Designing a nanobody against a bacterial CXXX repeat peptide modification system protein

A tryptophan stands out at this site as the only residue contributed by a strand, alongside a helical face and a short loop. It belongs to the target, a bacterial CXXX repeat peptide modification system protein, possibly just one domain of it.

Target sequence: MHSEKVGMVTQEEKNRVMSLHERILGLEELLVSYGRQANIQEEKDELYERLVTDIGATKLKLQNWWDDMYCKYHWKSLEGCNWHIDFQTNEIFLDKNTP

Starting nanobody: QVQLVESGGGLVQAGDSLRLSCAASGRLSIYSSIGWFRQALGKEREFVAVIRLSDDKTYYTDSVKGRFTISRDNAKNTVYLQMNSLKPEDTAVYYCARRDLQINLPLPTRSSYDYWGQGTQVTVSS

Here is the predicted structure of the unmutated complex.
């Protein structure tokens, strides 16, 4: 995979997306831990359903952040290529997904 | 699975208005976005507008901003593109498309969209 720097975001914008990433990691860790401790769980378990719902909602906020930043900064894009952010430098990279 | 059917295209004069409809069969998730693309003869399909179903936020390509409005009705299964002050350069086949949850993929790219309608022709004569 080869990455090209295509832009930057502000510290506040980076802090927002970093908190969303941290939230997803925490929720997914809880979901795994919950599954290991639960006996036979019904799909109607309220805590499990809340974790799954919260993960989905947080992923939506991540998509919205990327869309909002793209519409603000107009970084270079290529069909089928993703971006990533460096949380230390606030830099945005375009990743080329080659075989 | 979701199917998208466009309607409302036709032949109009420059300066006229048209409203396109995109009817979805099946449930549209709040995680989806519904967009409009257009393809003029001999050109590639280009982004026109999109509405995010989670918050009704809209985005437009520059050439249509202020003239076109994307919206949805109370039923939430139909998305509209109101096209005002039409110009001959708006002549194209207009496609409705659904964008699933796609983290890190650019909003105006065709590869962000996984379901497409059949298209409806809009022709604007001078």
């Amino acid at each position: 995979m080869h990455s090209e720097k295509v832009g930057m975001v502000t510290q506040e914008e980076k802090n927002r997306v970093m908190s969303l990433h941290e939230r997803i990691l925490g929720l997914e860790e809880l979901l795994v831990s919950y599954g290991r401790q639960a006996n036979i769980q019904e799909e109607k378990d309220e805590l499990y359903e809340r974790l799954v719902t919260d993960i989905g909602a947080t992923k939506l906020k991540l998509q919205n952040w990327w869309d909002d930043m793209y519409c603000k900064y107009h970084w270079k894009s290529l069909e089928g290529c993703n971006w990533h952010i460096d949380f230390q430098t606030n830099e945005i990279f375009l990743d080329k997904n080659t075989p | 699975q979701v199917q998208l059917v466009e309607s409302g295209g036709g032949l109009v004069q420059a300066g006229d208005s048209l409203r396109l409809s995109c009817a979805a069969s099946g449930r549209l998730s709040i995680y989806s976005s519904i967009g409009w693309f257009r393809q003029a003869l001999g050109k590639e399909r280009e982004f026109v507008a999109v509405i995010r179903l989670s918050d009704d936020k809209t985005y437009y390509t520059d050439s249509v901003k202020g003239r076109f409005t994307i919206s949805r009705d109370n039923a939430k299964n139909t998305v509209y593109l109101q096209m005002n002050s039409l110009k001959p350069e708006d002549t194209a086949v207009y496609y409705c498309a659904r964008r699933d949850l796609q983290i890190n993929l650019p909003l105006p790219t065709r590869s962000s969209y996984d379901y497409w309608g059949q298209g409806t022709q809009v022709t604007v004569s001078s």

Every structure and binding effect described here is computed, not measured. Numbering runs sequentially along each chain rather than following an antibody scheme. All mutations are in the nanobody, and each trial is compared with the parent, meaning the best design so far.

1. R to N at position 99 with I to T at position 103 is predicted to lose much of the parent's affinity. In the parent's CDR3, R99 forms a salt bridge with target D67 and rests against Q63, while I103 lies against target K59 and L62. The variant cannot be placed reliably, and losing either the charge or the hydrophobic bulk could be responsible.

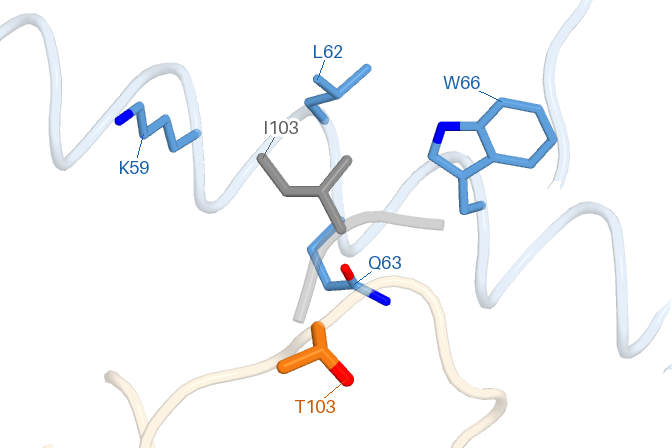
I to T at position 103, old side chain gray and new orange, with target K59, L62, Q63 and W66 in blue. Only one of the repeated predictions is pictured each time, with dashes for its possible hydrogen bonds; the text follows the consensus of the predictions, so the two can differ.

2. With R to E at position 110, the computed verdict is essentially no change. The salt bridge and packing with target E79 disappear, but the binder's backbone hydrogen bond to it survives, so the side chain seems dispensable. The parent stays.

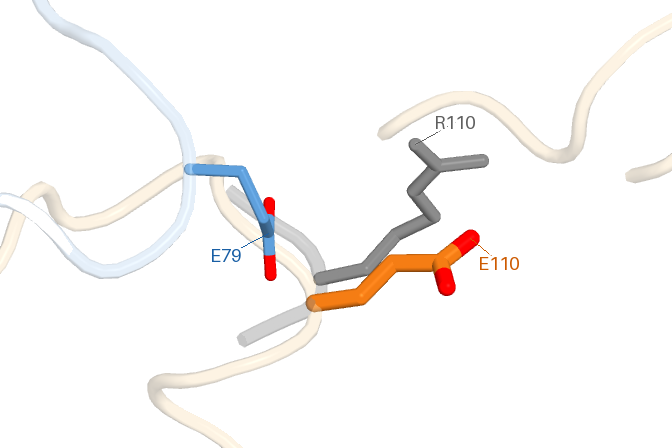
R to E at position 110 beside target E79.

3. L to R at position 105 with S to D at position 111 is modelled to bind about as strongly as the parent. Position 105 trades packing against target G80 and N82 for a hydrogen bond to N82. Binder D111 keeps hydrogen bonds to target E79 and G80 but puts negative charge near E79. The effects may be small or may cancel; neither mutation is kept.

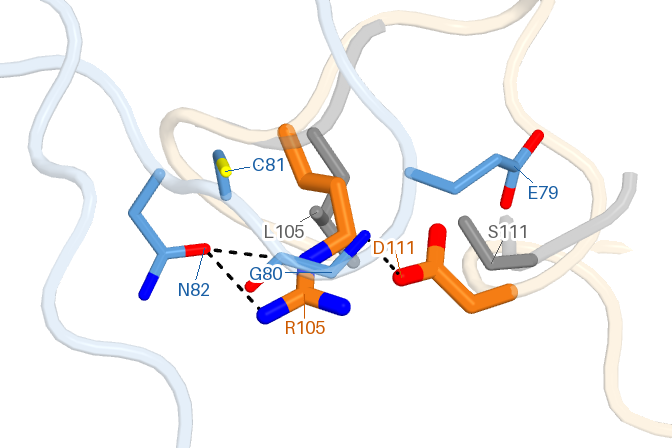
L to R at position 105 and S to D at position 111, with target E79, G80 and N82.

4. The predicted binding call for R to G at position 99 is a large loss. Glycine has no side chain to pair with target D67 or cover Q63, and no dependable bound arrangement emerges. Arginine looks like an anchor here, though added backbone flexibility may also hurt.

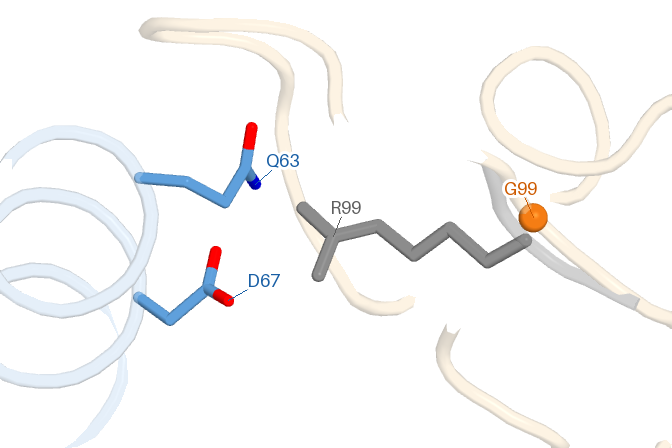
R to G at position 99 near target Q63 and D67.

5. L to V at position 107 with P to V at position 108 is expected to cost a great deal of affinity. The parent's leucine contacts target D67 and its proline contacts target Y70. The variant's placement is uncertain; shorter reach at 107 or altered loop shape could explain the loss.

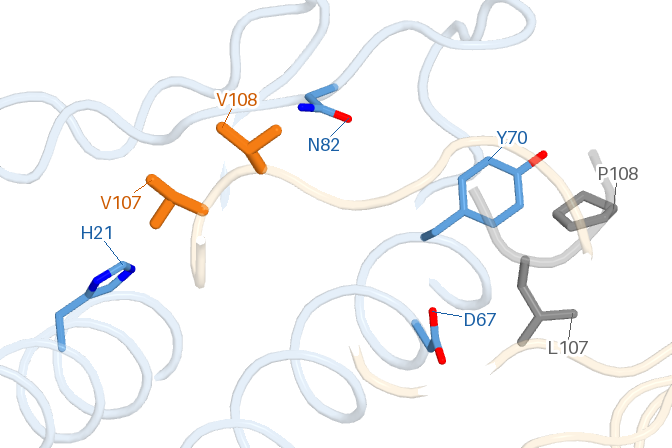
L to V at position 107 and P to V at position 108, overlaid on the parent's pose near target D67 and Y70.

6. If I to L at position 103 is introduced, predicted binding hardly changes. The side chain stays against target L62 and exchanges K59 for Q63, apparently an even trade in this parent. Isoleucine stays.

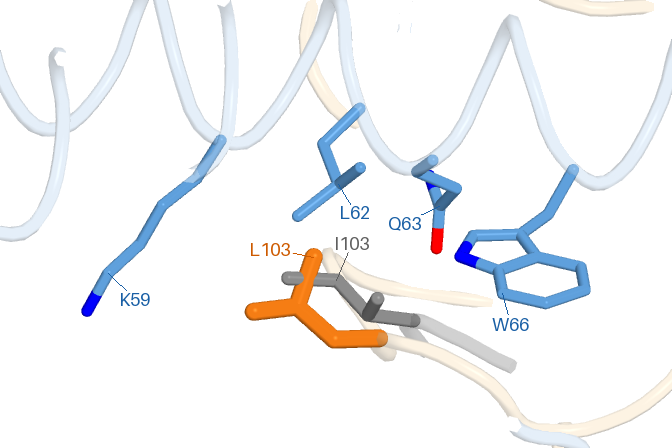
I to L at position 103 among target K59, L62, Q63 and W66.

7. L to Y at position 101 with P to G at position 106 is modelled to bind far less strongly. The parent's L101 nestles among target K59, L60 and Q63, and its P106 lies against target S77 and W83. No convincing complex results. Tyrosine might crowd the helix, or glycine might loosen CDR3.

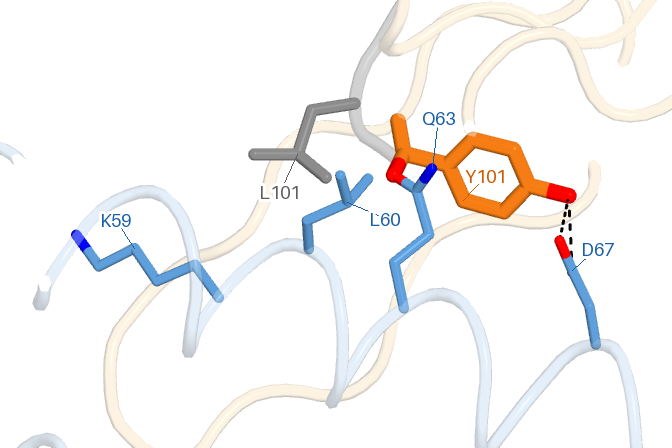
L to Y at position 101 with target K59, L60, Q63 and D67.

8. The computed call for D to N at position 55 with N to V at position 104 is a large loss. Binder D55 only grazes target N64, whereas binder N104 hydrogen bonds to target W66 and the W83 backbone. Valine lacks asparagine's polar amide, a plausible cause, but the mutations are not separated and the new contacts are uncertain.

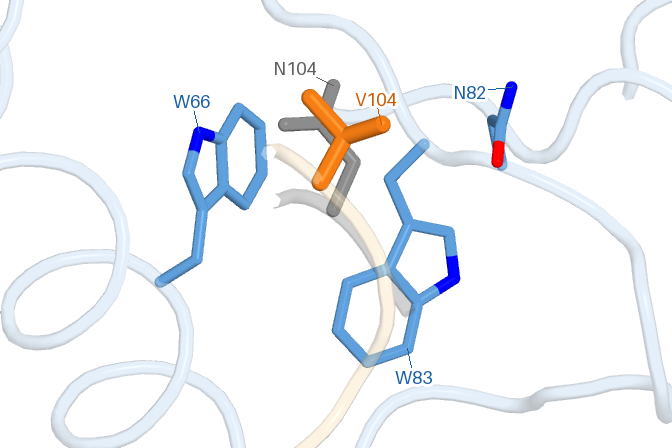
N to V at position 104 with target W66, N82 and W83.

9. Q to S at position 102 is predicted to gain affinity. Both residues merely brush target Q63, so the contacts do not explain the gain. This variant becomes the parent.

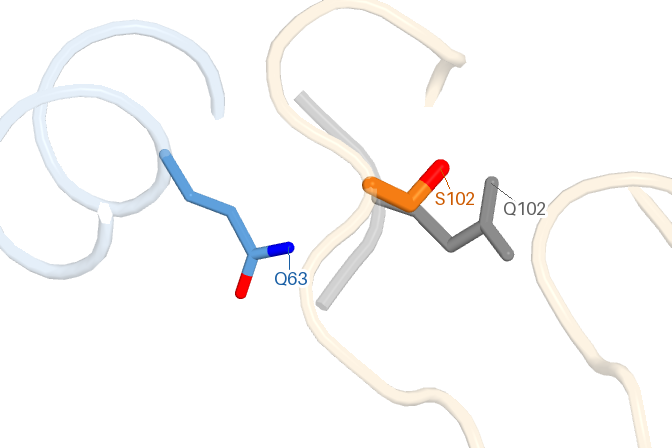
Q to S at position 102 beside target Q63.

10. With L to R at position 105 and P to D at position 108, the computed verdict is a large improvement. Binder D108 keeps the packing against target Y70 and adds a hydrogen bond, as suits a carboxylate near a tyrosine hydroxyl. Position 105 goes from packing against target N82 to skimming D67, N82 and W83. Elsewhere, binder R52 gains a salt bridge to target D67, and binder S102 a hydrogen bond to target Q63. The credit belongs to the pair, and both carry forward.

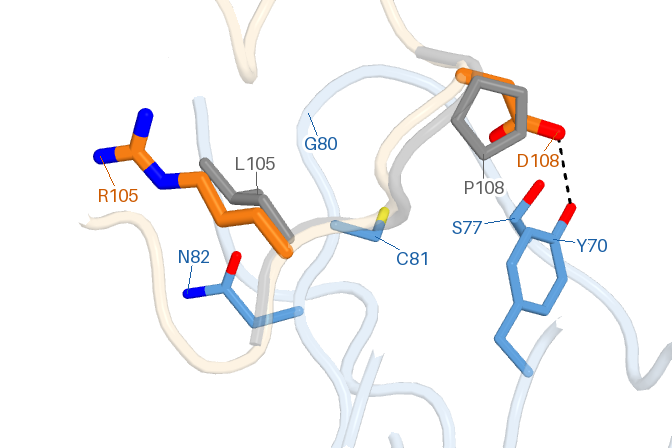
L to R at position 105 and P to D at position 108, with target Y70, G80 and N82.

11. R to L at position 52 with R to K at position 99 is expected to bind far more weakly. In the parent, both arginines pair with target D67, and R52 also engages target N64 and D68. The variant has no trustworthy placement, so keeping a positive charge at 99 is apparently not enough in this combination.

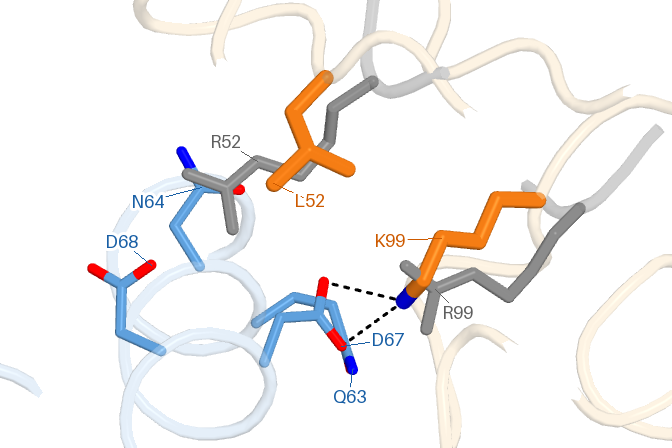
R to L at position 52 and R to K at position 99, with target Q63, N64, D67 and D68.

12. The predicted call for S to H at position 33 with N to Y at position 104 is a large loss. Binder Y104 leans on target L62 and W66 but gives up the hydrogen bonds to W83. Position 33, previously without steady contact, now grazes the helix, while binder Y31 and S54 lose some packing. Either larger residue could be disturbing the fit.

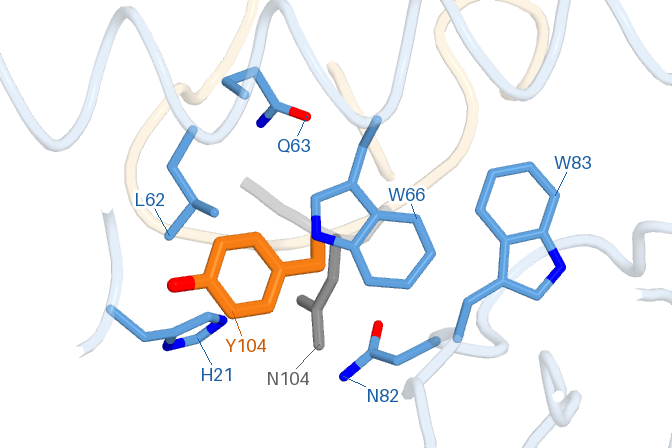
N to Y at position 104 with target L62, W66, N82 and W83.

13. D to H at position 100 with P to M at position 106 is predicted to lose affinity. Position 100 remains marginal against target Q63. Methionine retains target S77 and W83 and adds C81, while binder S102 loses its hydrogen bond to target Q63. Proline's rigidity may matter more than extra contact, though the histidine could also be responsible.

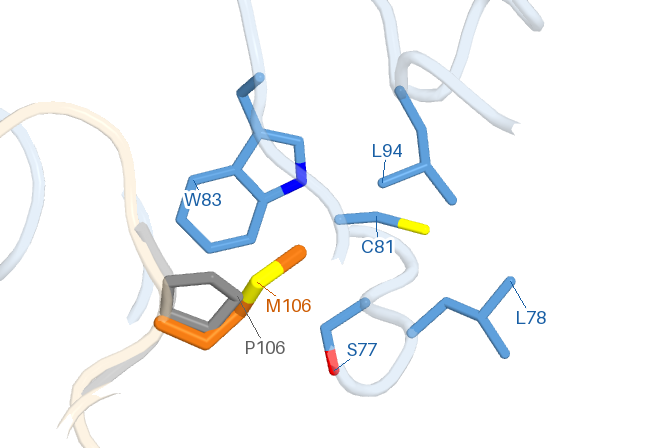
P to M at position 106 with target S77, C81 and W83.

14. If R to L at position 52 is introduced alone, computed binding stays about level. Leucine gives up the salt bridges to target D67 and D68 and the hydrogen bond to N64, leaving only glancing contact. This points to the lysine at 99 as the problem in trial 11, at least alongside L52. The parent keeps R52.

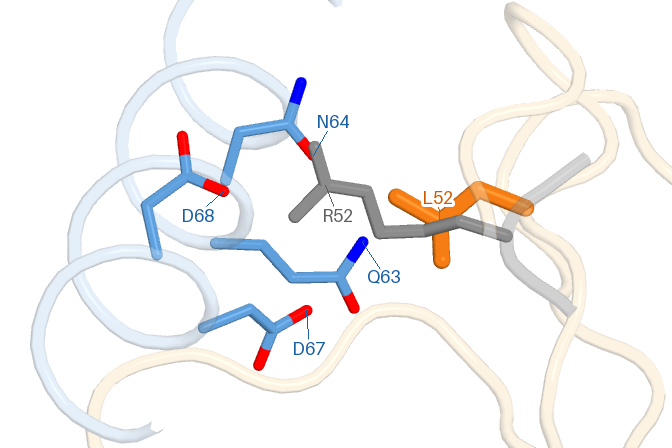
R to L at position 52 with target N64, D67 and D68.

15. R to H at position 110 is modelled to engage the target about as strongly as the parent. The backbone hydrogen bond and packing with target E79 persist, again suggesting a tolerant position. Binder N104 loses its backbone-to-backbone bond with target W83 at no evident cost. The mutation is not kept.

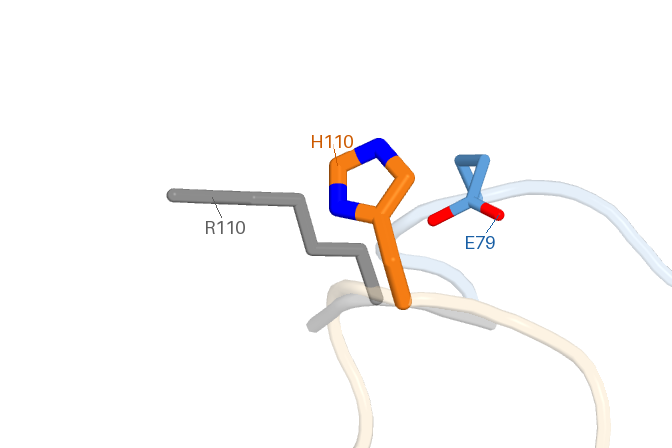
R to H at position 110 beside target E79.

16. The predicted binding call for T to G at position 109 is a gain. Packing against target E79 fades and binder S102 loses its hydrogen bond to target Q63, but binder I103 now reaches Q63 and binder P106 reaches target Y70. Glycine may let the loop settle more closely. This becomes the parent.

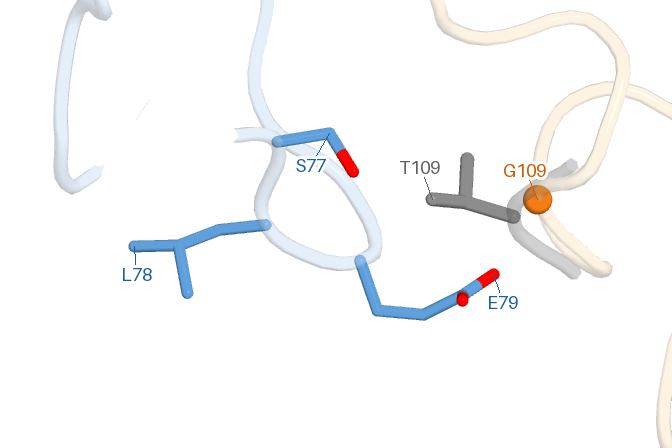
T to G at position 109 with target S77, L78 and E79.

17. Y to K at position 31 with D to G at position 56 is expected to roughly keep the parent's affinity. Lysine covers target G56 and L60 as tyrosine does, presumably with its aliphatic stem, and binder position 56 makes no lasting contact either way. Neither mutation carries forward.

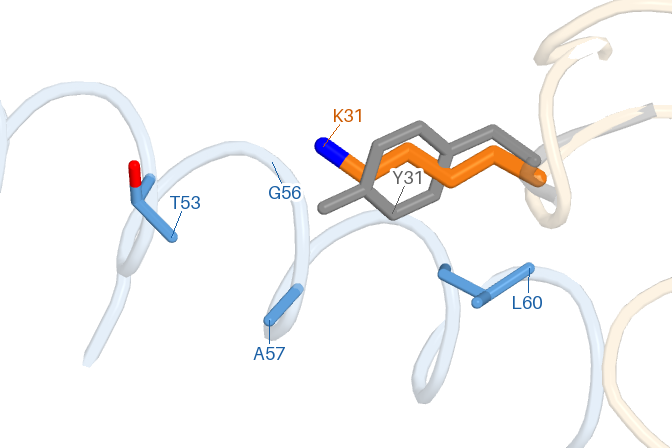
Y to K at position 31 with target T53, G56, A57 and L60.

18. With I to L at position 103 in the current parent, the computed verdict is weaker binding. Leucine keeps target K59 but loses packing against L62 and Q63, and new hydrogen bonds, including one from its backbone to Q63, apparently do not compensate. The same mutation is neutral in trial 6, so its effect seems to depend on the surrounding loop.

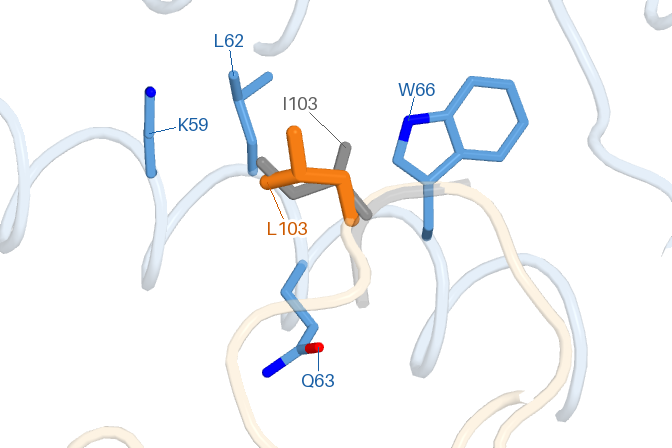
I to L at position 103 with target K59, L62, Q63 and W66.

The best design overall comes from trial 16 and is predicted to bind far better than the start, with a confidently modelled interface. It carries Q to S at position 102, L to R at position 105, P to D at position 108 and T to G at position 109.

Final nanobody: QVQLVESGGGLVQAGDSLRLSCAASGRLSIYSSIGWFRQALGKEREFVAVIRLSDDKTYYTDSVKGRFTISRDNAKNTVYLQMNSLKPEDTAVYYCARRDLSINRPLDGRSSYDYWGQGTQVTVSS

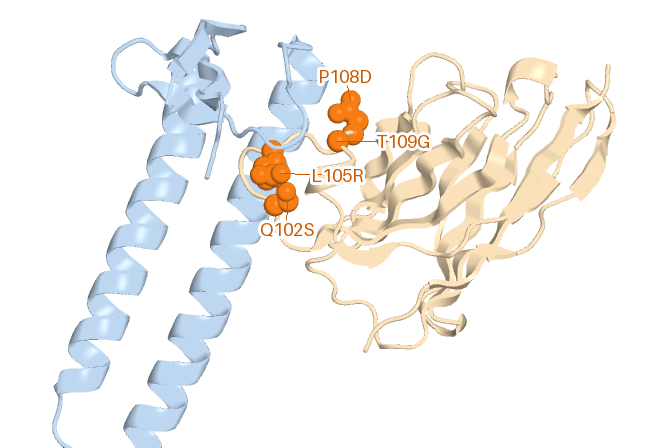
The final complex, target pale blue and binder pale orange, with side chains that differ from the start as orange spheres.

The predictions favor an interface carried by CDR3: arginine at 99 against target D67, aliphatic L101 and I103 along the helix, a compact polar N104 by target W66 and W83, and P106 against W83. Of these, only 99 and 103 are tested alone. They also favor small residues at 102 and 109, and R105 together with D108, which hydrogen bonds to target Y70. Binder positions 31, 52 and 110 tolerate the replacements tried, so a modelled salt bridge is not necessarily an important one. They argue against replacing R99, putting valine or tyrosine at 104, or giving up P106, and against assuming that a conservative mutation stays harmless once its loop has changed.